The target is an oxidoreductase molybdopterin-binding domain-containing protein from Chloroflexota.

Target sequence: MTHPHSDESAWLHGHAHEPNPAPPTQVTAITVNPPSAPPLTIDVADLHRLPTSEATGCYIVSTGHGTSGPFTFAGVRLGDLIDHVLGKEANWRYADVVSADGFGTRVHAHEAYAATGQPILMAHTLDGAPLTRAQGLVRLIVPTETDDALRQVKWVAKIRIQ

Starting minibinder sequence: SDLEKLLELFEDPNEEIVKALKKLLKFMKEEGSDEDVKLFIEFLLEAKGYYKRKFKGMSPEDVAKFLRKFFEKFKKYYLN

Computed backbone of the complex, before any changes:
């Protein structure tokens, strides 16, 4: 046994480069809930088939666990993912991006399509290598948010769009 | 009560965390409305399991510091 008292939830270790020895076991697909349509599913592997964007110089800060980085994340721009799911003409105001473990954050449409700065990503790649399941498999990365990782989400399982 | 709901975020709360949460509630009610505080607590409880794990091994001071910062971001991103 690697953790006999196993009180560390896998995803509580917030550092991108530190593997989580006990990650959530059921993160193989992302459930997307559109504003006015039935939910649908995107396989995590399918993110690699969409156009890739990059965010460099990303830090992850966690009270009690310290700061790690800088990292380069790559993945699908959140706005592009939502366009893929809903079509470019769909109106939406915000997306709640939720981990398999219930933690989540809200991203407003204007943030997802912002023309300046680095993109908000559904990241699948860290420093040139695919994110392992222990590293979060698929992560929401908000490059400007470095405070307690409150807007960074590991093991993304749901996207609720309004 | 708001305090009883916040205590649900802890696996085994002690008197020091109870004291810290009482001070936190006073701060949040001074900085926001009673309704803002109620909505924030409901928001936290949606991810109760996450917070139980996150707060394990954190000092009451660090928990309060975290929740104060999060309340400000909650007001910014969820209530506006």
């Amino acid at each position: 046994m690697t953790h006999p008292h196993s009180d560390e939830s896998a995803w509580l270790h917030g550092h991108a480069h530190e593997p989580n020895p006990a990650p959530p076991t059921q993160v193989t697909a992302i459930t997307v809930n559109p504003p006015s349509a039935p939910p649908l599913t995107i396989d995590v592997a399918d993110l690699h088939r969409l156009p890739t964007s990059e965010a460099t110089g990303c830090y992850i800060v966690s009270t009690g666990h310290g700061t790690s980085g800088p990292f380069t994340f790559a993945g699908v721009r959140l706005g592009d993912l939502i366009d893929h799911v809903l079509g470019k003409e769909a109106n939406w105001r915000y997306a709640d991006v939720v981990s398999a473990d219930g933690f989540g954050t809200r991203v407003h449409a204007h943030e997802a399509y912002a023309a300046t700065g680095q993109p908000i990503l559904m990241a699948h790649t860290l420093d040139g290598a695919p994110l392992t399941r222990a590293q979060g498999l698929v992560r929401l990365i908000v490059p400007t948010e470095t405070d307690d990782a409150l807007r960074q989400v590991k093991w993304v399982a749901k996207i609720r769009i309004q | 009560s708001d305090l009883e709901k916040l205590l649900e975020l802890f696996e085994d709360p002690n008197e020091e965390i109870v004291k810290a949460l009482k001070k936190l509630l006073k701060f949040m009610k001074e900085e926001g409305s009673d309704e803002d505080v109620k909505l924030f607590i409901e928001f936290l409880l949606e991810a109760k399991g996450y917070y139980k794990r996150k707060f394990k091994g954190m000092s009451p001071e660090d928990v309060a510091k975290f929740l104060r910062k999060f309340f400000e971001k909650f007001k910014k991103y969820y209530l506006n």

All structures here were modelled, and the effects on binding were predicted from them rather than measured.

## Design 1: K54R

The first mutation, K54R in the binder's third helix, was computed to be favorable. The starting binder could not be placed reliably on the target, but this one could, with Arg54 hydrogen bonding to target Ser62 and making a backbone hydrogen bond to target His65. Arginine's broad, branched tip may have found partners more readily than lysine's single amine. This design became the parent.

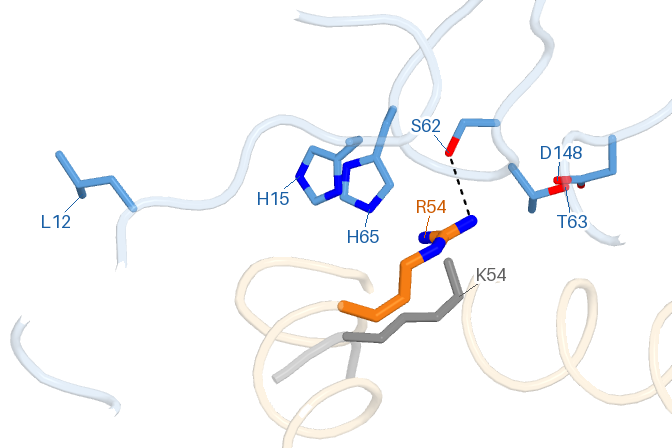
K54R, with the old side chain in gray, the new one in orange, and target residues including Ser62 and His65 in blue. In every panel, a dashed line is a polar contact in that particular model; the text counts only contacts that most of the models share.

## Design 2: Y50F and R53L

Pairing Y50F with R53L had a strongly negative predicted effect. In the parent's third helix, Tyr50 lay against target Asp101 and Phe103, while Arg53 grazed that aspartate. The variant had no dependable binding mode. Losing a hydroxyl or a positive charge beside an acidic residue could each have contributed.

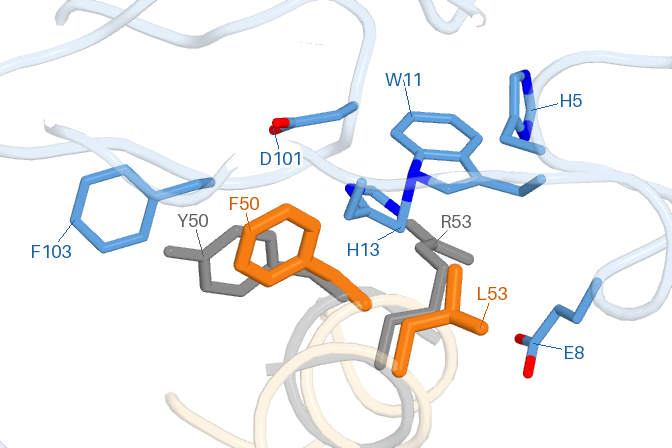
Y50F and R53L overlaid on the parent's pose, near target Asp101 and Phe103.

## Design 3: R54K, K69R and K73F

Together, R54K, K69R and K73F were computed to be highly unfavorable. In the parent's fourth helix, Lys69 formed salt bridges with target Asp147 and Asp148, and Lys73 with target Glu145. Phenylalanine cannot make such a bridge, and R54K undid the earlier gain, so the variant's uncertain placement had several possible causes.

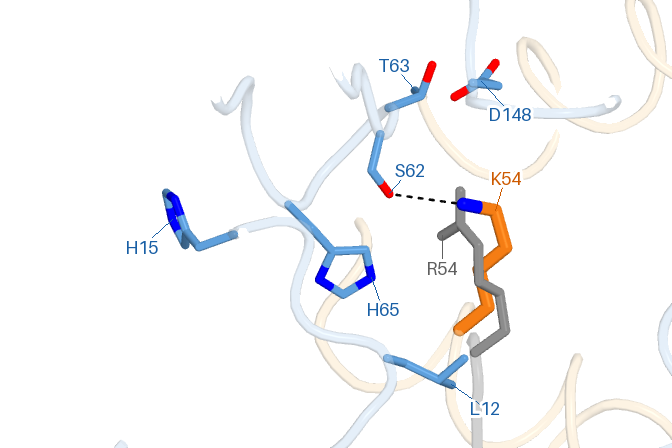
R54K, shown with target Ser62, Thr63 and His65.

## Design 4: R53S

On its own, R53S had a negative predicted effect. Binder Arg53 had only brushed target Asp101, yet with serine the complex was poorly defined. So light a contact hardly explains the result, though longer-range attraction to the aspartate may have mattered.

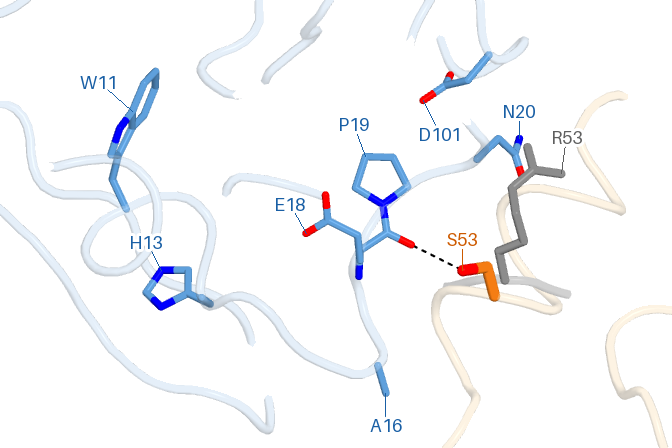
R53S among target residues including Trp11, Glu18 and Asp101.

## Design 5: K52R, F70L and Y77H

The predicted effect of K52R, F70L and Y77H was sharply negative. Binder Lys52 had no consistent partner, but the two aromatics in helix 4 did. Phe70 rested on target Phe103 and Leu150, and Tyr77 engaged target Arg151 and His108. Shrinking both may have loosened the fit, though no trustworthy complex emerged to show how.

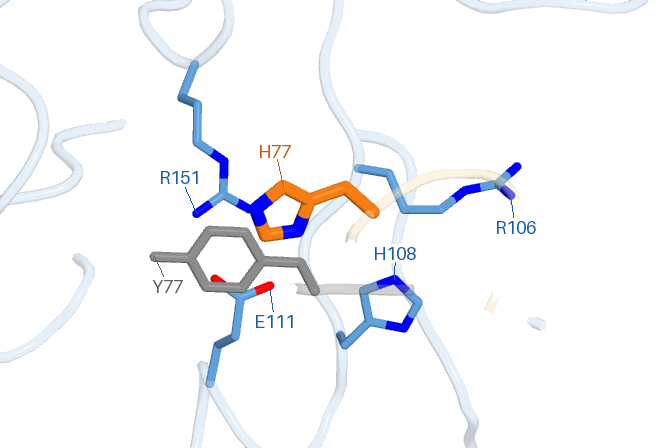
Y77H beside target His108 and Arg151.

## Design 6: K69E

The charge reversal K69E was computed to be very unfavorable. Binder Lys69 had hydrogen bonded to target Thr63 and paired with target Asp147 and Asp148. Those acids would probably repel a glutamate, which could explain why the binder no longer settled into a clear position.

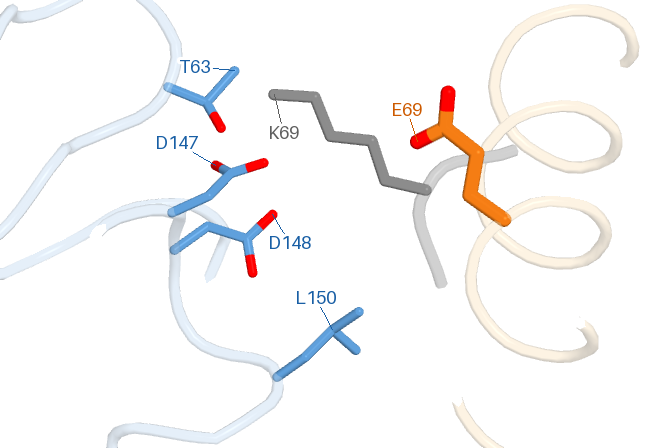
K69E with target Thr63, Asp147 and Asp148.

## Design 7: F70M

For F70M, the predicted effect was positive. Binder Met70 kept the ring's hydrophobic partners, target Phe103 and Leu150. Nearby, binder Phe66, Lys69 and Lys73 gained packing against target Ala149, Leu150 and Arg151, respectively, while binder Ala47 eased away from target Gly102. Flexible methionine may have let helix 4 sit more snugly. This design became the parent.

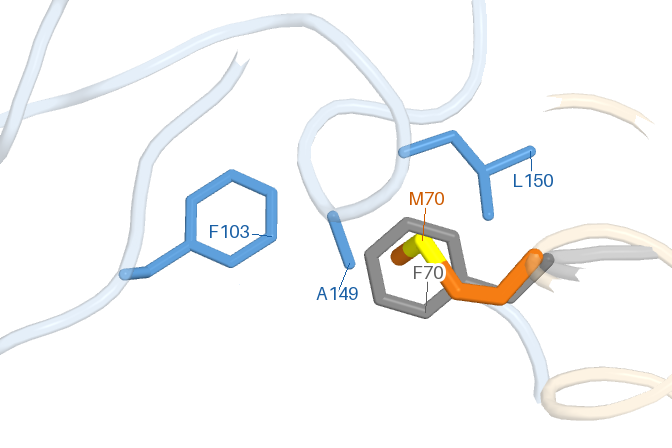
F70M next to target Phe103, Ala149 and Leu150.

## Design 8: K73H

K73H was computed to be roughly neutral. Binder His73 traded a salt bridge with target Glu145 for a hydrogen bond to target Thr105, still leaning on target Leu150 and Arg151. Other contacts came and went, apparently in balance, and the parent kept its lysine.

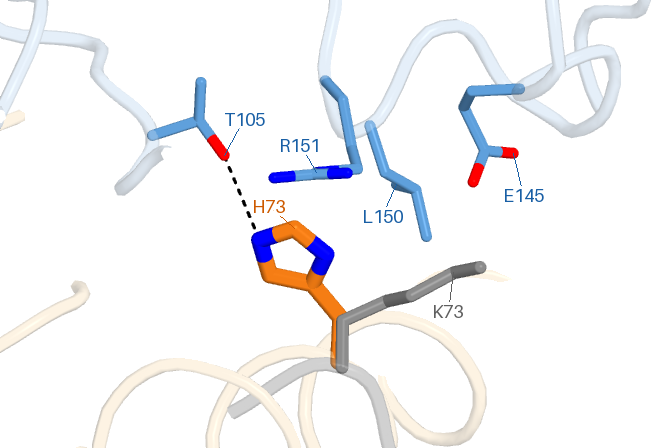
K73H with target Thr105, Glu145, Leu150 and Arg151.

## Design 9: A47M and R54K

Combining A47M with R54K gave a large negative predicted effect. Binder Ala47 had sat just within reach of target Gly102, and binder Arg54 had hydrogen bonded to target Ser62 and the Thr63 backbone. The variant did not dock convincingly, perhaps through crowding by methionine, loss of those bonds, or both.

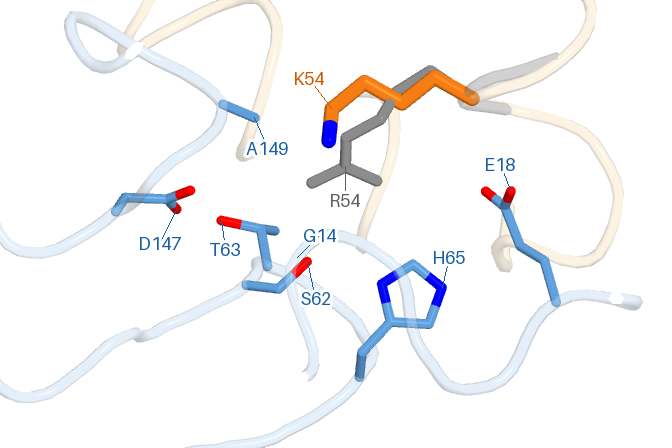
R54K superimposed on the parent's pose, near target Ser62 and Thr63.

## Design 10: Y50A and D62L

Y50A with D62L was computed to be unfavorable. Binder Ala50 still met target Asp101 but could not reach target Phe103, while binder Leu62 touched target Gly64 as the aspartate had. Lost aromatic packing is a plausible cause, although other contacts shifted too, with binder Arg54 losing its bond to target Ser62.

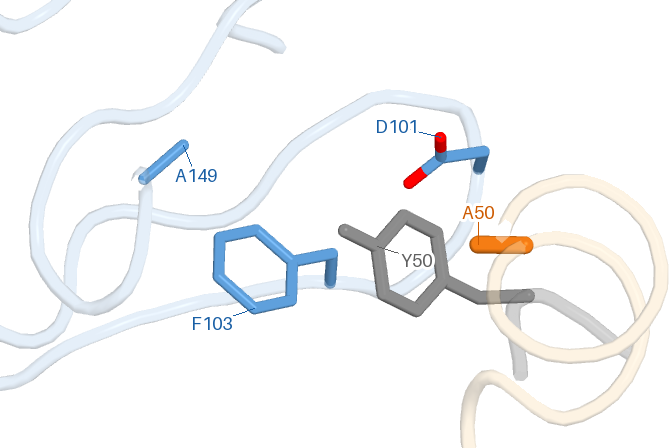
Y50A beside target Asp101 and Phe103.

## Design 11: Y78Q

The single mutation Y78Q had a strongly negative predicted effect. Near the binder's C terminus, Tyr78 had lain across target Thr105 and Arg106 and hydrogen bonded to the latter's backbone. Glutamine can also hydrogen bond, yet it gave no reliable complex, suggesting that this target strand favored a broad, flat ring.

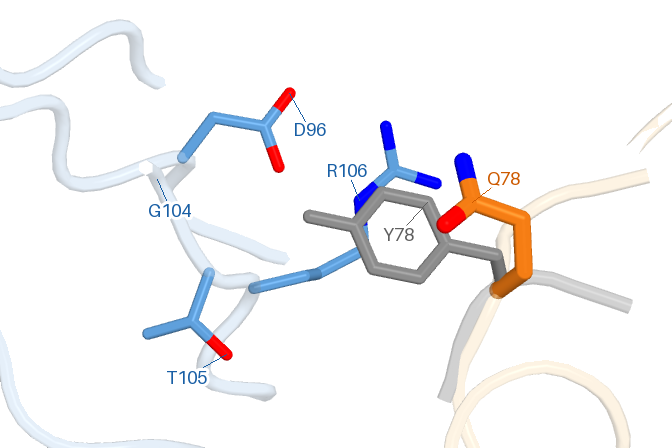
Y78Q overlaid on the parent's pose, with target Thr105 and Arg106.

## Design 12: Y50L and Y78Q

Y50L and Y78Q together were computed to be highly unfavorable. The binder lost the rings that had covered target Asp101 and Phe103 at one site and Thr105 and Arg106 at the other, and its placement became uncertain. Since Y78Q alone had a similar effect, this said little about Y50L.

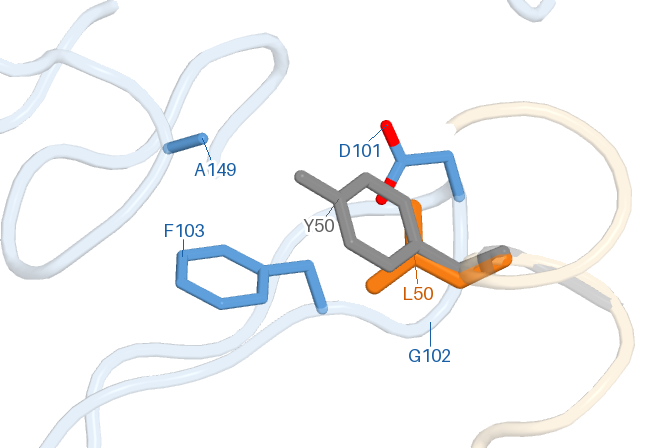
Y50L placed on the parent's pose, near target Asp101 and Phe103.

## Design 13: F43Y and K73H

With F43Y and K73H, the predicted effect was positive. Binder Phe43, in helix 3, had only skimmed target Gly104. Tyr43 pressed against it and hydrogen bonded to its backbone, which glycine leaves accessible. Binder His73 replaced the salt bridge to target Glu145 with a hydrogen bond. Elsewhere, binder Ala47 settled onto target Gly102 and Phe103, and binder Arg53 formed a salt bridge with target Asp101.

Because K73H alone had been neutral in the same parent, the added hydroxyl probably drove the gain, possibly with help from histidine. Both mutations were carried forward.

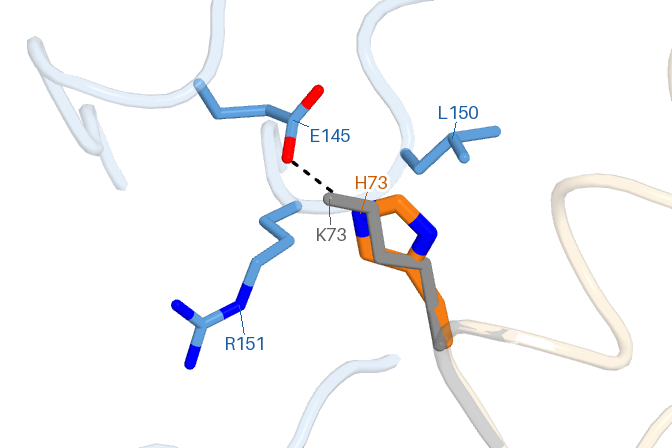
K73H alongside target Glu145, Leu150 and Arg151.

## Design 14: Y43M and M70R

The pair Y43M and M70R was computed to be very unfavorable. Methionine lacked tyrosine's hydroxyl for bonding to target Gly104, and arginine put a charge where the binder had met hydrophobic target Phe103 and Leu150. Either could explain why no clear binding mode remained.

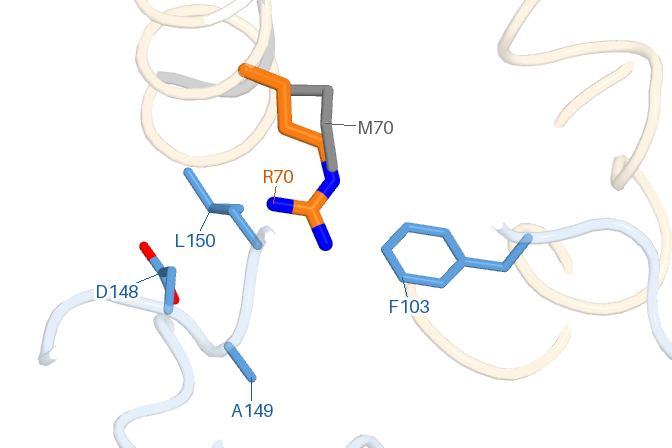
M70R superimposed on the parent's pose, by target Phe103 and Leu150.

## Design 15: D34P, E46R and F66L

A negative predicted effect followed from D34P, E46R and F66L. Binder position 34 had no lasting target contact before or after. Binder Arg46 brought a like charge close to target Arg160, and binder Leu66 kept target Asp148 but lost target Leu150. Binder Met70 also slipped off target Phe103. Repulsion and thinner packing may both have contributed.

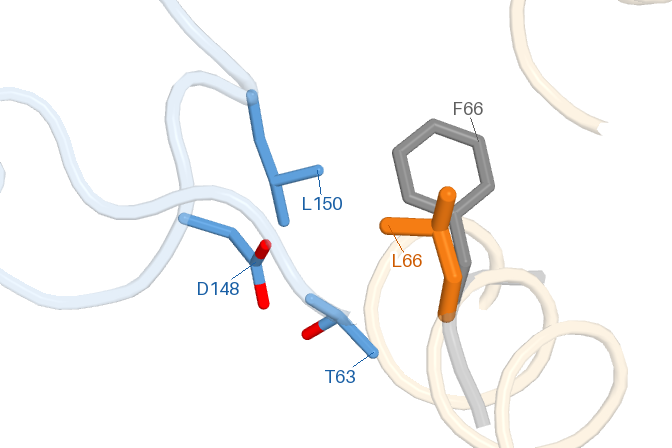
F66L with target Thr63, Asp148 and Leu150.

## Design 16: G49A, R54N and M70I

G49A, R54N and M70I were jointly computed to be favorable. Binder Ala49, like the glycine, had no regular partner, though alanine generally steadies a helix. Binder Asn54 gave up arginine's links to target His65 and Asp148 and only grazed target Gly14 and His15. Binder Ile70 held target Leu150 but lost target Phe103.

These local losses do not explain the gain, but the whole binder also shifted. Its Glu46 now formed salt bridges with target Lys158 and Arg160, and its His73 hydrogen bonded to target Thr105. Those bonds may have outweighed the contacts lost around target Thr63, Asp147 and Asp148. No mutation could be credited alone, and all three were kept.

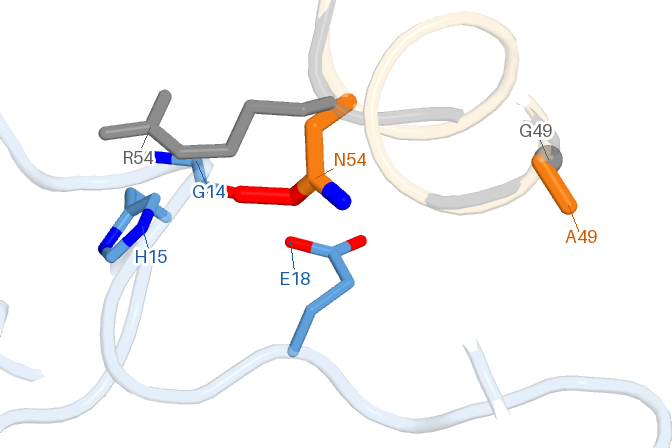
R54N and G49A, with the old binder overlaid on the new pose, near target Gly14, His15 and Glu18.

## What this target wants

Design 16 was the best overall, computed to be far more favorable than the start. It carried F43Y, G49A, K54N, F70I and K73H.

Final sequence: SDLEKLLELFEDPNEEIVKALKKLLKFMKEEGSDEDVKLFIEYLLEAKAYYKRNFKGMSPEDVAKFLRKIFEHFKKYYLN

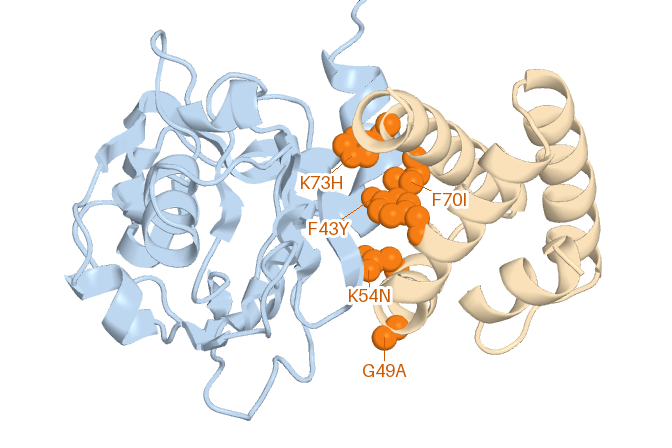
The final complex, with the target in pale blue, the binder in pale orange, and side chains that differ from the start as orange spheres.

The predictions favored a binder whose third and fourth helices covered the target from Asp101 to His108, largely with tyrosines. Binder Tyr43 and Tyr78 hydrogen bonded to the target strand's backbone, Tyr50 covered target Asp101 and Phe103, and Tyr77 reached target His108 and Arg151. Among them, the binder's small Ala47 fitted against target Gly102 and Phe103.

Target Leu150 was best served by a hydrophobic residue at binder position 70, methionine or, in the shifted pose, isoleucine. Binder position 73 accepted lysine or histidine. Complementary charges completed the modelled interface, with binder Glu46 facing target Lys158 and Arg160, and binder Arg53 facing target Asp101. Binder position 54 preferred arginine to lysine, while asparagine worked alongside G49A and M70I.

The predictions argued most directly against glutamine at binder position 78, serine at 53, and an acid at 69 near the target's aspartates. Arginine at 46 or 70, extra bulk at 47 and replacing Tyr50 also looked worth avoiding, though these were only tested alongside other mutations.